Editing an antibody against a DUF357 protein

The surface this antibody covers is a helical face where aromatic rings lie among lysines and acidic side chains. It belongs to a DUF357 domain-containing protein from an unclassified member of Candidatus Micrarchaeota. Every structure and outcome here comes from a computer model, and none from a laboratory assay.

Target sequence: MFMVGEKERVEIDIKKFHESMEGLPIGEREKLAVLTAKKYCSDAEYFLKKGEIFTAFGSIAYAHGLLDAIVKYKD

Starting antibody: VH: EVKLLESGPGLVAPSESLSITCTISGFSLSLYMISWIRQPPGKGLEWLGVILITGTPDFNSLFKSRLSITRDNSKSQVFLEMDSLQTDDTAMYYCAKINDAGSIDYWGQGTSVTVSS VL: EIVMTQSPKFMSTSIGDRVNITCKATQNVEEYVTWYQQKPGQSPQALIFLASNRFTGVPARFTGSGSGTDFTLTINNVKSEDLADYFCLQDKHAEDTFGSGTKLEIK

Folding the sequences together gives this model.
Amino acid sequence: MFMVGEKERVEIDIKKFHESMEGLPIGEREKLAVLTAKKYCSDAEYFLKKGEIFTAFGSIAYAHGLLDAIVKYKD
Amino acid sequence: EVKLLESGPGLVAPSESLSITCTISGFSLSLYMISWIRQPPGKGLEWLGVILITGTPDFNSLFKSRLSITRDNSKSQVFLEMDSLQTDDTAMYYCAKINDAGSIDYWGQGTSVTVSS
Amino acid sequence: EIVMTQSPKFMSTSIGDRVNITCKATQNVEEYVTWYQQKPGQSPQALIFLASNRFTGVPARFTGSGSGTDFTLTINNVKSEDLADYFCLQDKHAEDTFGSGTKLEIK
Repeated sequence: MFMVGEKERVEIDIKKFHESMEGLPIGEREKLAVLTAKKYCSDAEYFLKKGEIFTAFGSIAYAHGLLDAIVKYKD
Repeated sequence: EVKLLESGPGLVAPSESLSITCTISGFSLSLYMISWIRQPPGKGLEWLGVILITGTPDFNSLFKSRLSITRDNSKSQVFLEMDSLQTDDTAMYYCAKINDAGSIDYWGQGTSVTVSS
Repeated sequence: EIVMTQSPKFMSTSIGDRVNITCKATQNVEEYVTWYQQKPGQSPQALIFLASNRFTGVPARFTGSGSGTDFTLTINNVKSEDLADYFCLQDKHAEDTFGSGTKLEIK
């Protein structure tokens, strides 16, 4: 039973990534990880546009993982 | 000023390989995708592929078995390699920048490649 | 693969005229169409993205419209410098595809 379509799930995760980036303070150590997370979000947007939903989900999930690690260890 | 400059061999013998370097300036290569396009003489434009920000390539299926696209962000360079060239691969080859909206916004001046014995 | 069919293939017009160039896709490409101008001996230059948005520096006399499968580039008040080939591009679907091209000549 599907509650949310796979494409819609990826769209939601991309939107949440952009919301999490708003106002995020970035330390010197975190700059590379944030840049890497942005790169994978961009890849997810590319693949979502092209209809490669599974690949897009993998990319945005990885971007969120990087961002979550930064937020949880910020100090 | 955004600039892209293609540098290639000019003349290639049939069955040999092509290598073209796209050197960019005026923007950070690490933040943008780069597309490759060619234009055979007197003909329209053919999309060859793109190199994504992560370094993942995506290719036109007609060329996929013969193409390699890579990037070196530290040199501000993107590389196109194509194997097993034939005379119908004669064309002007372009690299192009893809903007934040996902659209090609700036093209290089192109480099002419002729495949001849 | 998505085929982008342009018409007309060739057009001769006078300074001051209004010109319409169309691009038709074999499948729905939503708004993901970009228009390019290629003057003789030059590489392409970007005009319109996402069907209707002008790139920075593009004169207001260039407008784009359409969505789905039917797209139009309109050149109002044609000038001598508009002599060029014009191409559409779809990038909604894998294997980006260019239109067949329209050659615009100025009388």

The binder is an Fv, made of the variable domains of a heavy chain (HC) and a light chain (LC). Residues are numbered sequentially along each chain, and those without an HC or LC label belong to the target.

At the start, HC Met33, Val50, Leu52 and Asp58 gather around the target's Tyr46, while HC Ile53 and Thr54 lie against Lys39. The light chain meets Lys49 and Lys50, which form salt bridges with LC Asp91 and Asp96 respectively. Each candidate is made from, and compared with, the best design so far, called the template.

Candidate 1. Changing HC isoleucine 53 to histidine and LC tyrosine 32 to tryptophan is predicted to improve binding. In CDR-H2, HC Ile53 only rests against the target's Lys39. Histidine keeps that contact, adds Ser42 and hydrogen bonds to Asp43 through both side chain and backbone, while HC Thr54 gains a backbone hydrogen bond to the same aspartate. In CDR-L1, LC Trp32 lies against Lys49 as the tyrosine does. Hydrogen bond donors suit an exposed carboxylate, but either edit could be responsible for the gain. Both enter the template.

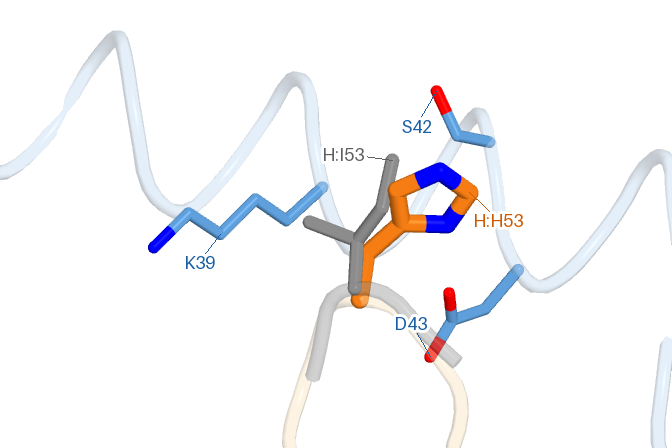
HC isoleucine 53 to histidine beside the target's Lys39, Ser42 and Asp43, with the old side chain in gray, the new one in orange and target residues in blue. These views use one predicted model apiece and draw its polar contacts as dashes; only those that persist from model to model count as bonds in the text.

Candidate 2. With HC methionine 33 to glutamate and HC leucine 52 to phenylalanine, the antibody is predicted to bind far worse. In the template, HC Met33 of CDR-H1 touches Tyr46, and HC Leu52 of CDR-H2 nestles against Asp43, Tyr46 and Phe47. The model finds no reliable placement for the variant, so its contacts are unknown. A charge beside the tyrosine ring or a bulkier group at HC 52 could each be at fault. The template stays as it is.

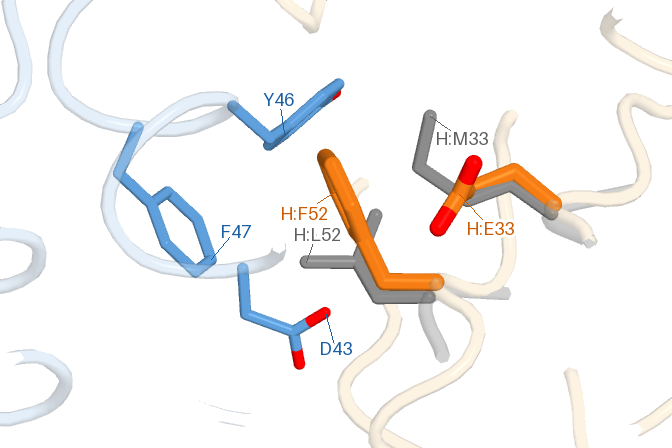
HC leucine 52 to phenylalanine and HC methionine 33 to glutamate, laid onto the template's pose near the target's Asp43, Tyr46 and Phe47.

Candidate 3. Three edits, HC serine 30 to asparagine, HC leucine 52 to phenylalanine and LC aspartate 96 to glutamate, are together predicted to be strongly deleterious. HC Ser30 only grazes Lys39 in the template, whereas LC Asp96 in CDR-L3 pairs with Lys50. Again the binding mode is too uncertain to read. Phenylalanine at HC 52 is shared with the previous candidate, which makes it a suspect, though a longer acid might also misalign the salt bridge. None of the edits is kept.

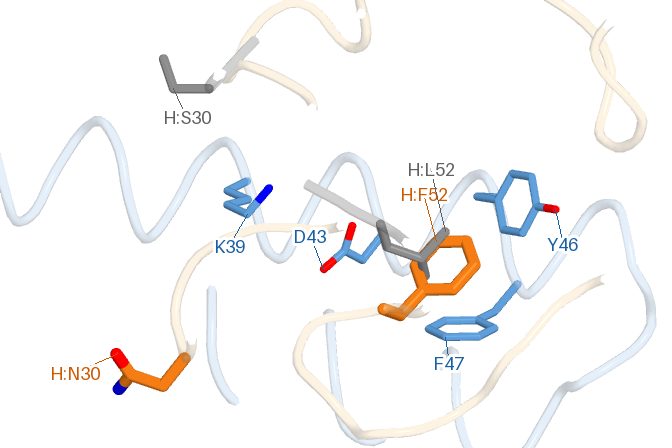
HC leucine 52 to phenylalanine and HC serine 30 to asparagine, with the target's Lys39, Asp43, Tyr46 and Phe47.

Candidate 4. LC alanine 94 to threonine is predicted to be beneficial. The alanine sits in CDR-L3, in faint contact with Lys50 and Glu52. Threonine is just as lightly engaged, now with Tyr46 and Lys50. Its slightly larger side chain may fit this spot better or steady the loop, but the contacts do not explain the gain. LC Thr94 is carried forward.

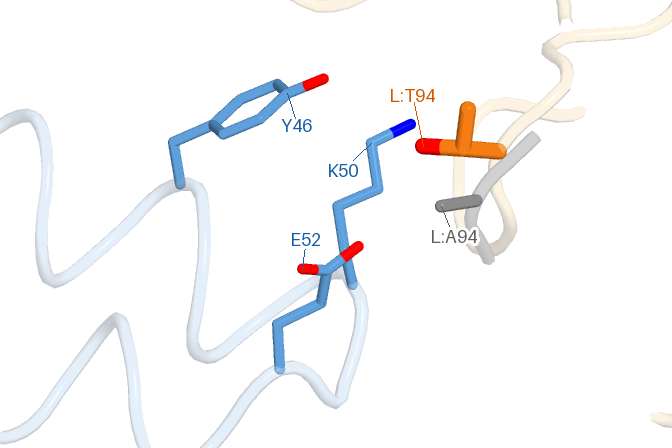
LC alanine 94 to threonine, near the target's Tyr46, Lys50 and Glu52.

Candidate 5. HC methionine 33 to valine is predicted to impair binding. Methionine reaches the target's Tyr46, while the shorter valine makes no lasting contact with the target. The lost packing may contribute, or valine's branching close to the backbone may sit awkwardly in CDR-H1. The template retains methionine.

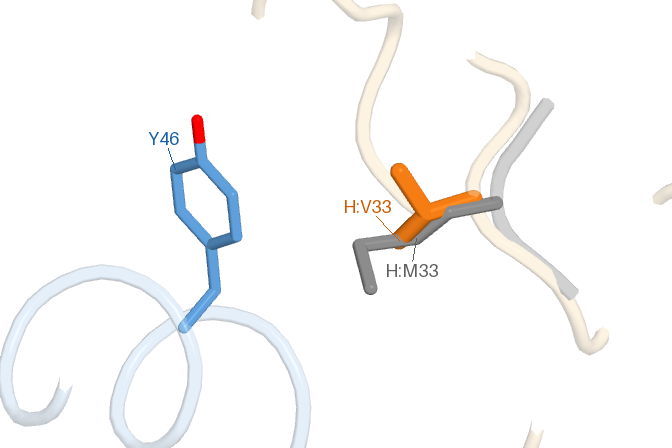
HC methionine 33 to valine, shown with the target's Tyr46.

Candidate 6. LC threonine 94 to leucine is predicted to be highly damaging. Where threonine brushes Tyr46 and Lys50, leucine presses against Lys50 alone. Closer contact is evidently not enough. One possibility is that a large nonpolar group crowds a lysine that also has to pair with LC Asp96, although that salt bridge is not seen to break. Threonine stays.

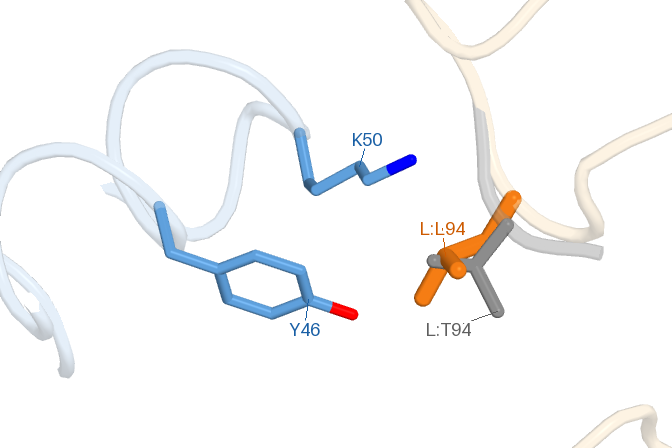
LC threonine 94 to leucine, beside the target's Tyr46 and Lys50.

Candidate 7. After HC leucine 52 to arginine, the design is predicted to bind much worse. No dependable pose emerges to replace the leucine's contacts with Asp43, Tyr46 and Phe47. Arginine might seem a natural partner for the aspartate, but a long, charged side chain probably fits badly against the neighboring rings. The edit is dropped.

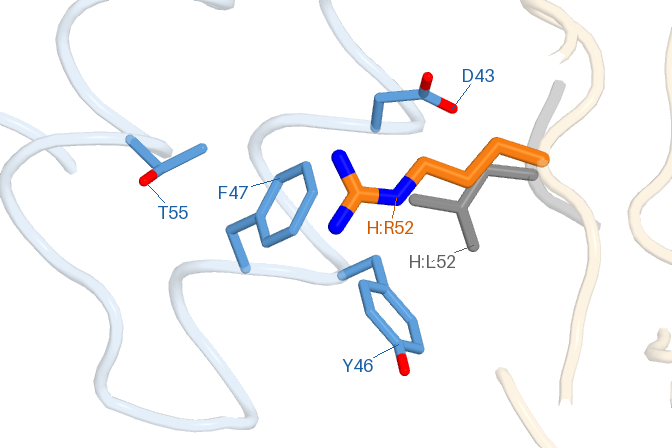
HC leucine 52 to arginine, laid onto the template's pose with the target's Asp43, Tyr46, Phe47 and Thr55.

Candidate 8. HC leucine 52 to valine is predicted to impair binding severely. Valine still touches Asp43, Tyr46 and Phe47, but HC Asp58 loses both its hydrogen bond and its packing with Tyr46. New contacts from HC His53 to Asp43 and from the LC His93 backbone to Lys50 do not compensate. Leucine's exact length and shape seem to help seat CDR-H2 around the tyrosine, so being hydrophobic is not sufficient here. The template is unchanged.

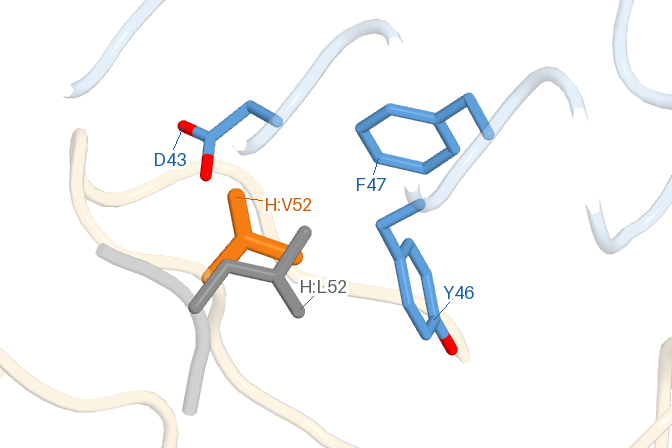
HC leucine 52 to valine, against the target's Asp43, Tyr46 and Phe47.

Candidate 9. Combining HC serine 30 to glutamate, HC valine 50 to tyrosine and HC histidine 53 to tyrosine is predicted to be very deleterious. HC Glu30 turns a glancing contact into a salt bridge with Lys39, and HC Tyr50 meets Tyr46 as the valine does. HC Tyr53 keeps most of the histidine's contacts but lacks its side-chain hydrogen bond to Asp43. The antibody also shifts on the target, and HC Gly102 loses a backbone hydrogen bond to Lys49. The larger rings may push the interface out of register, though no edit can be singled out. All three are discarded.

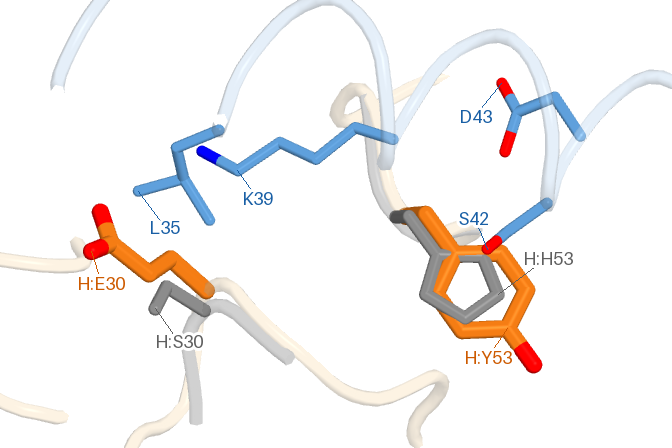
HC histidine 53 to tyrosine and HC serine 30 to glutamate, with the target's Leu35, Lys39, Ser42 and Asp43.

Candidate 10. HC leucine 52 to glycine, paired with HC threonine 56 to methionine, is predicted to be severely damaging. HC Thr56 only skims Asp43 and Phe47 in the template, and the variant cannot be placed with confidence. Glycine removes the side chain that covers the aromatic patch and may loosen CDR-H2. Given the other results at HC 52, it is the likelier cause, and neither edit is adopted.

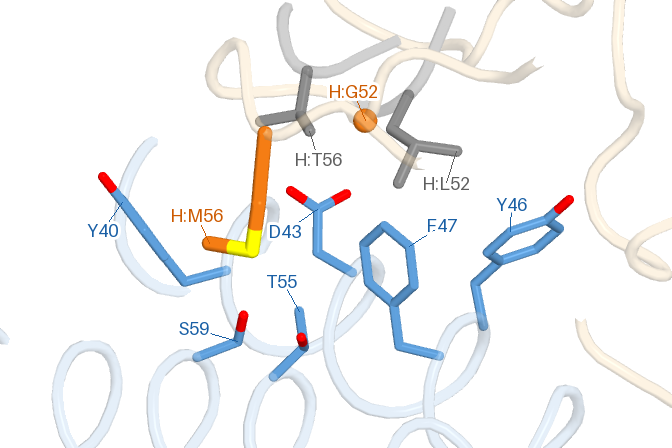
HC threonine 56 to methionine and HC leucine 52 to glycine, among the target's Tyr40, Asp43, Tyr46, Phe47, Thr55 and Ser59.

Candidate 11. HC histidine 53 to glutamine, with LC tryptophan 32 back to tyrosine, is predicted to be neutral. Glutamine keeps only the contact with Lys39, giving up Ser42 and the hydrogen bonds to Asp43, while LC Tyr32 still lies on Lys49. The backbone hydrogen bonds from HC Thr54 to Asp43 and HC Gly102 to Lys49 also disappear, and HC Thr56 settles onto Phe47. That so much changes at no clear cost suggests the histidine's hydrogen bonds are not indispensable. The template keeps HC His53 and LC Trp32.

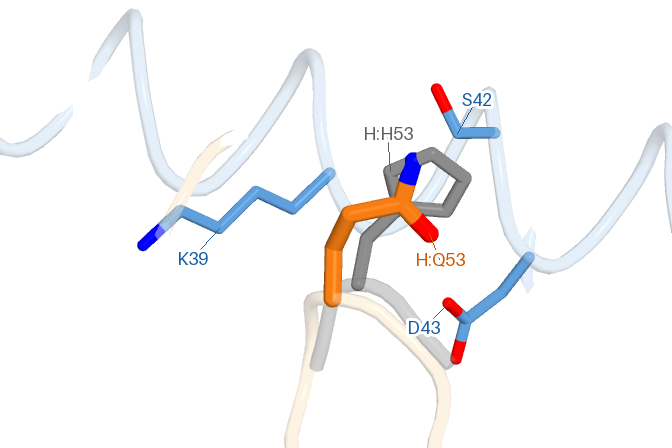
HC histidine 53 to glutamine, near the target's Lys39, Ser42 and Asp43.

Candidate 12. The single edit HC threonine 54 to aspartate is predicted to impair binding drastically. This CDR-H2 threonine lies against Lys39, Tyr40 and Asp43, and hydrogen bonds to Asp43 through its hydroxyl and backbone. With aspartate, the model settles on no trustworthy pose. The likely reason is that a hydrogen bond donor has become a negative charge facing another negative charge. Threonine remains.

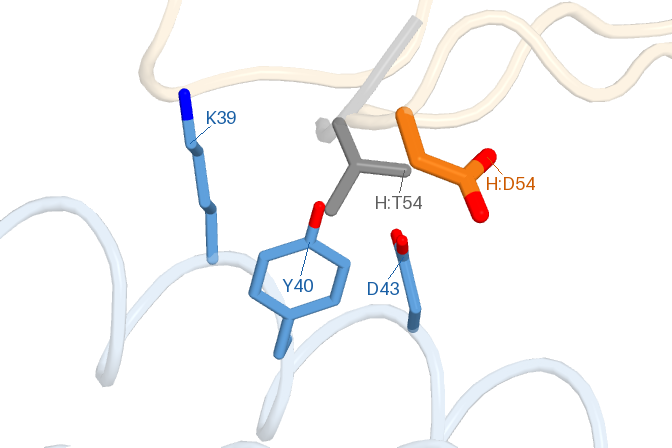
HC threonine 54 to aspartate, beside the target's Lys39, Tyr40 and Asp43.

Candidate 13. LC lysine 92 to arginine is predicted to be tolerated, with binding about the same. Both side chains reach from CDR-L3 to hydrogen bond with the backbone of Lys49. Arginine sits near the like charge of the target's Lys7, as the lysine does in the starting design. Either long donor appears able to do the job, and the template keeps lysine.

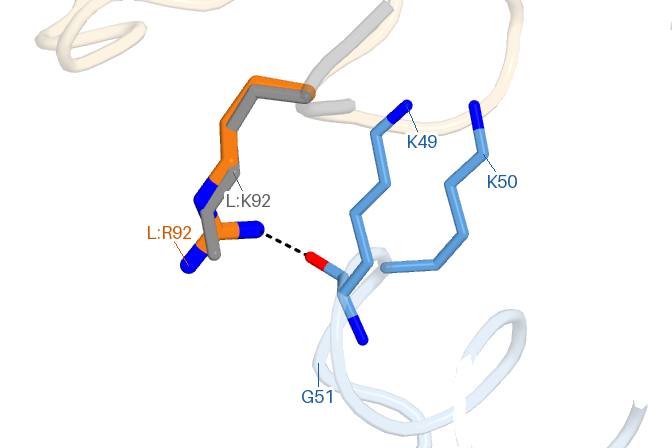
LC lysine 92 to arginine, with the target's Lys49, Lys50 and Gly51.

Candidate 14. With HC methionine 33 to alanine, HC threonine 56 to isoleucine and HC glycine 102 to glutamine, the antibody is predicted to bind far better. In CDR-H3, HC Gly102 offers only a backbone hydrogen bond to Lys49. Glutamine preserves it, lies along that lysine and adds a hydrogen bond to the backbone of Glu45. HC Ile56 touches Asp43 and Phe47 as lightly as threonine does. HC Ala33 gives up the contact with Tyr46, so that contact is dispensable in this setting and may not explain the valine result in candidate 5. The glutamine makes the most visible addition, but the credit belongs to the set, and all three edits join the template.

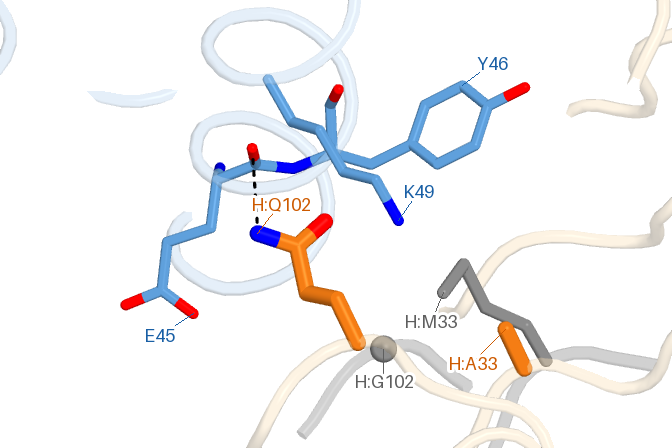
HC glycine 102 to glutamine and HC methionine 33 to alanine, with the target's Glu45, Tyr46 and Lys49.

Candidate 15. HC serine 30 to alanine is predicted to leave binding essentially unchanged. Both residues barely reach Leu35 and Lys39 from CDR-H1, so the hydroxyl seems to contribute little at this edge of the interface. The template keeps serine.

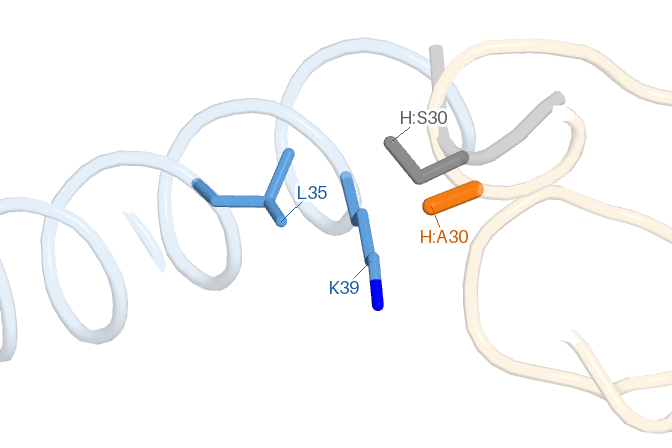
HC serine 30 to alanine, near the target's Leu35 and Lys39.

The best design overall is candidate 14, which has a confidently modelled interface and is predicted to bind far better than the starting antibody. It carries HC Ala33, His53, Ile56 and Gln102, together with LC Trp32 and Thr94.

Final antibody: VH: EVKLLESGPGLVAPSESLSITCTISGFSLSLYAISWIRQPPGKGLEWLGVILHTGIPDFNSLFKSRLSITRDNSKSQVFLEMDSLQTDDTAMYYCAKINDAQSIDYWGQGTSVTVSS VL: EIVMTQSPKFMSTSIGDRVNITCKATQNVEEWVTWYQQKPGQSPQALIFLASNRFTGVPARFTGSGSGTDFTLTINNVKSEDLADYFCLQDKHTEDTFGSGTKLEIK

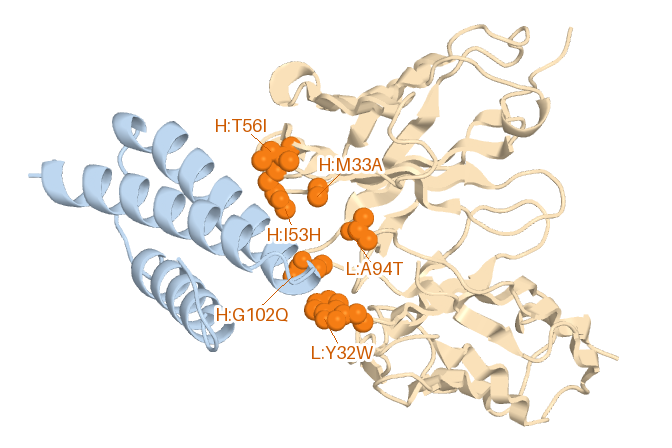
The final complex, with the target in pale blue, the binder in pale orange and side chains that differ from the start as orange spheres.

On this target, the predictions favor a close fit from CDR-H2 over Asp43, Tyr46 and Phe47. That means leucine at HC 52, with HC Val50 and Asp58 also holding Tyr46, and a small, neutral hydrogen bond donor such as threonine at HC 54. Every candidate that replaces HC Leu52 is predicted to bind far worse, as is the one that puts an acid at HC 54, facing Asp43. HC 53 is more forgiving, with histidine or glutamine appearing in well-placed designs.

Around Lys49 and Lys50, the favored design keeps the acids LC Asp91 and Asp96, an aromatic ring at LC 32 and a long donor, lysine or arginine, at LC 92. It also has glutamine at HC 102, reaching the backbone of Glu45, which arrives together with alanine at HC 33 and isoleucine at HC 56. The predictions prefer threonine at LC 94, and argue against leucine there, against valine at HC 33, and against added bulk or a new salt bridge that comes with a shift in the pose.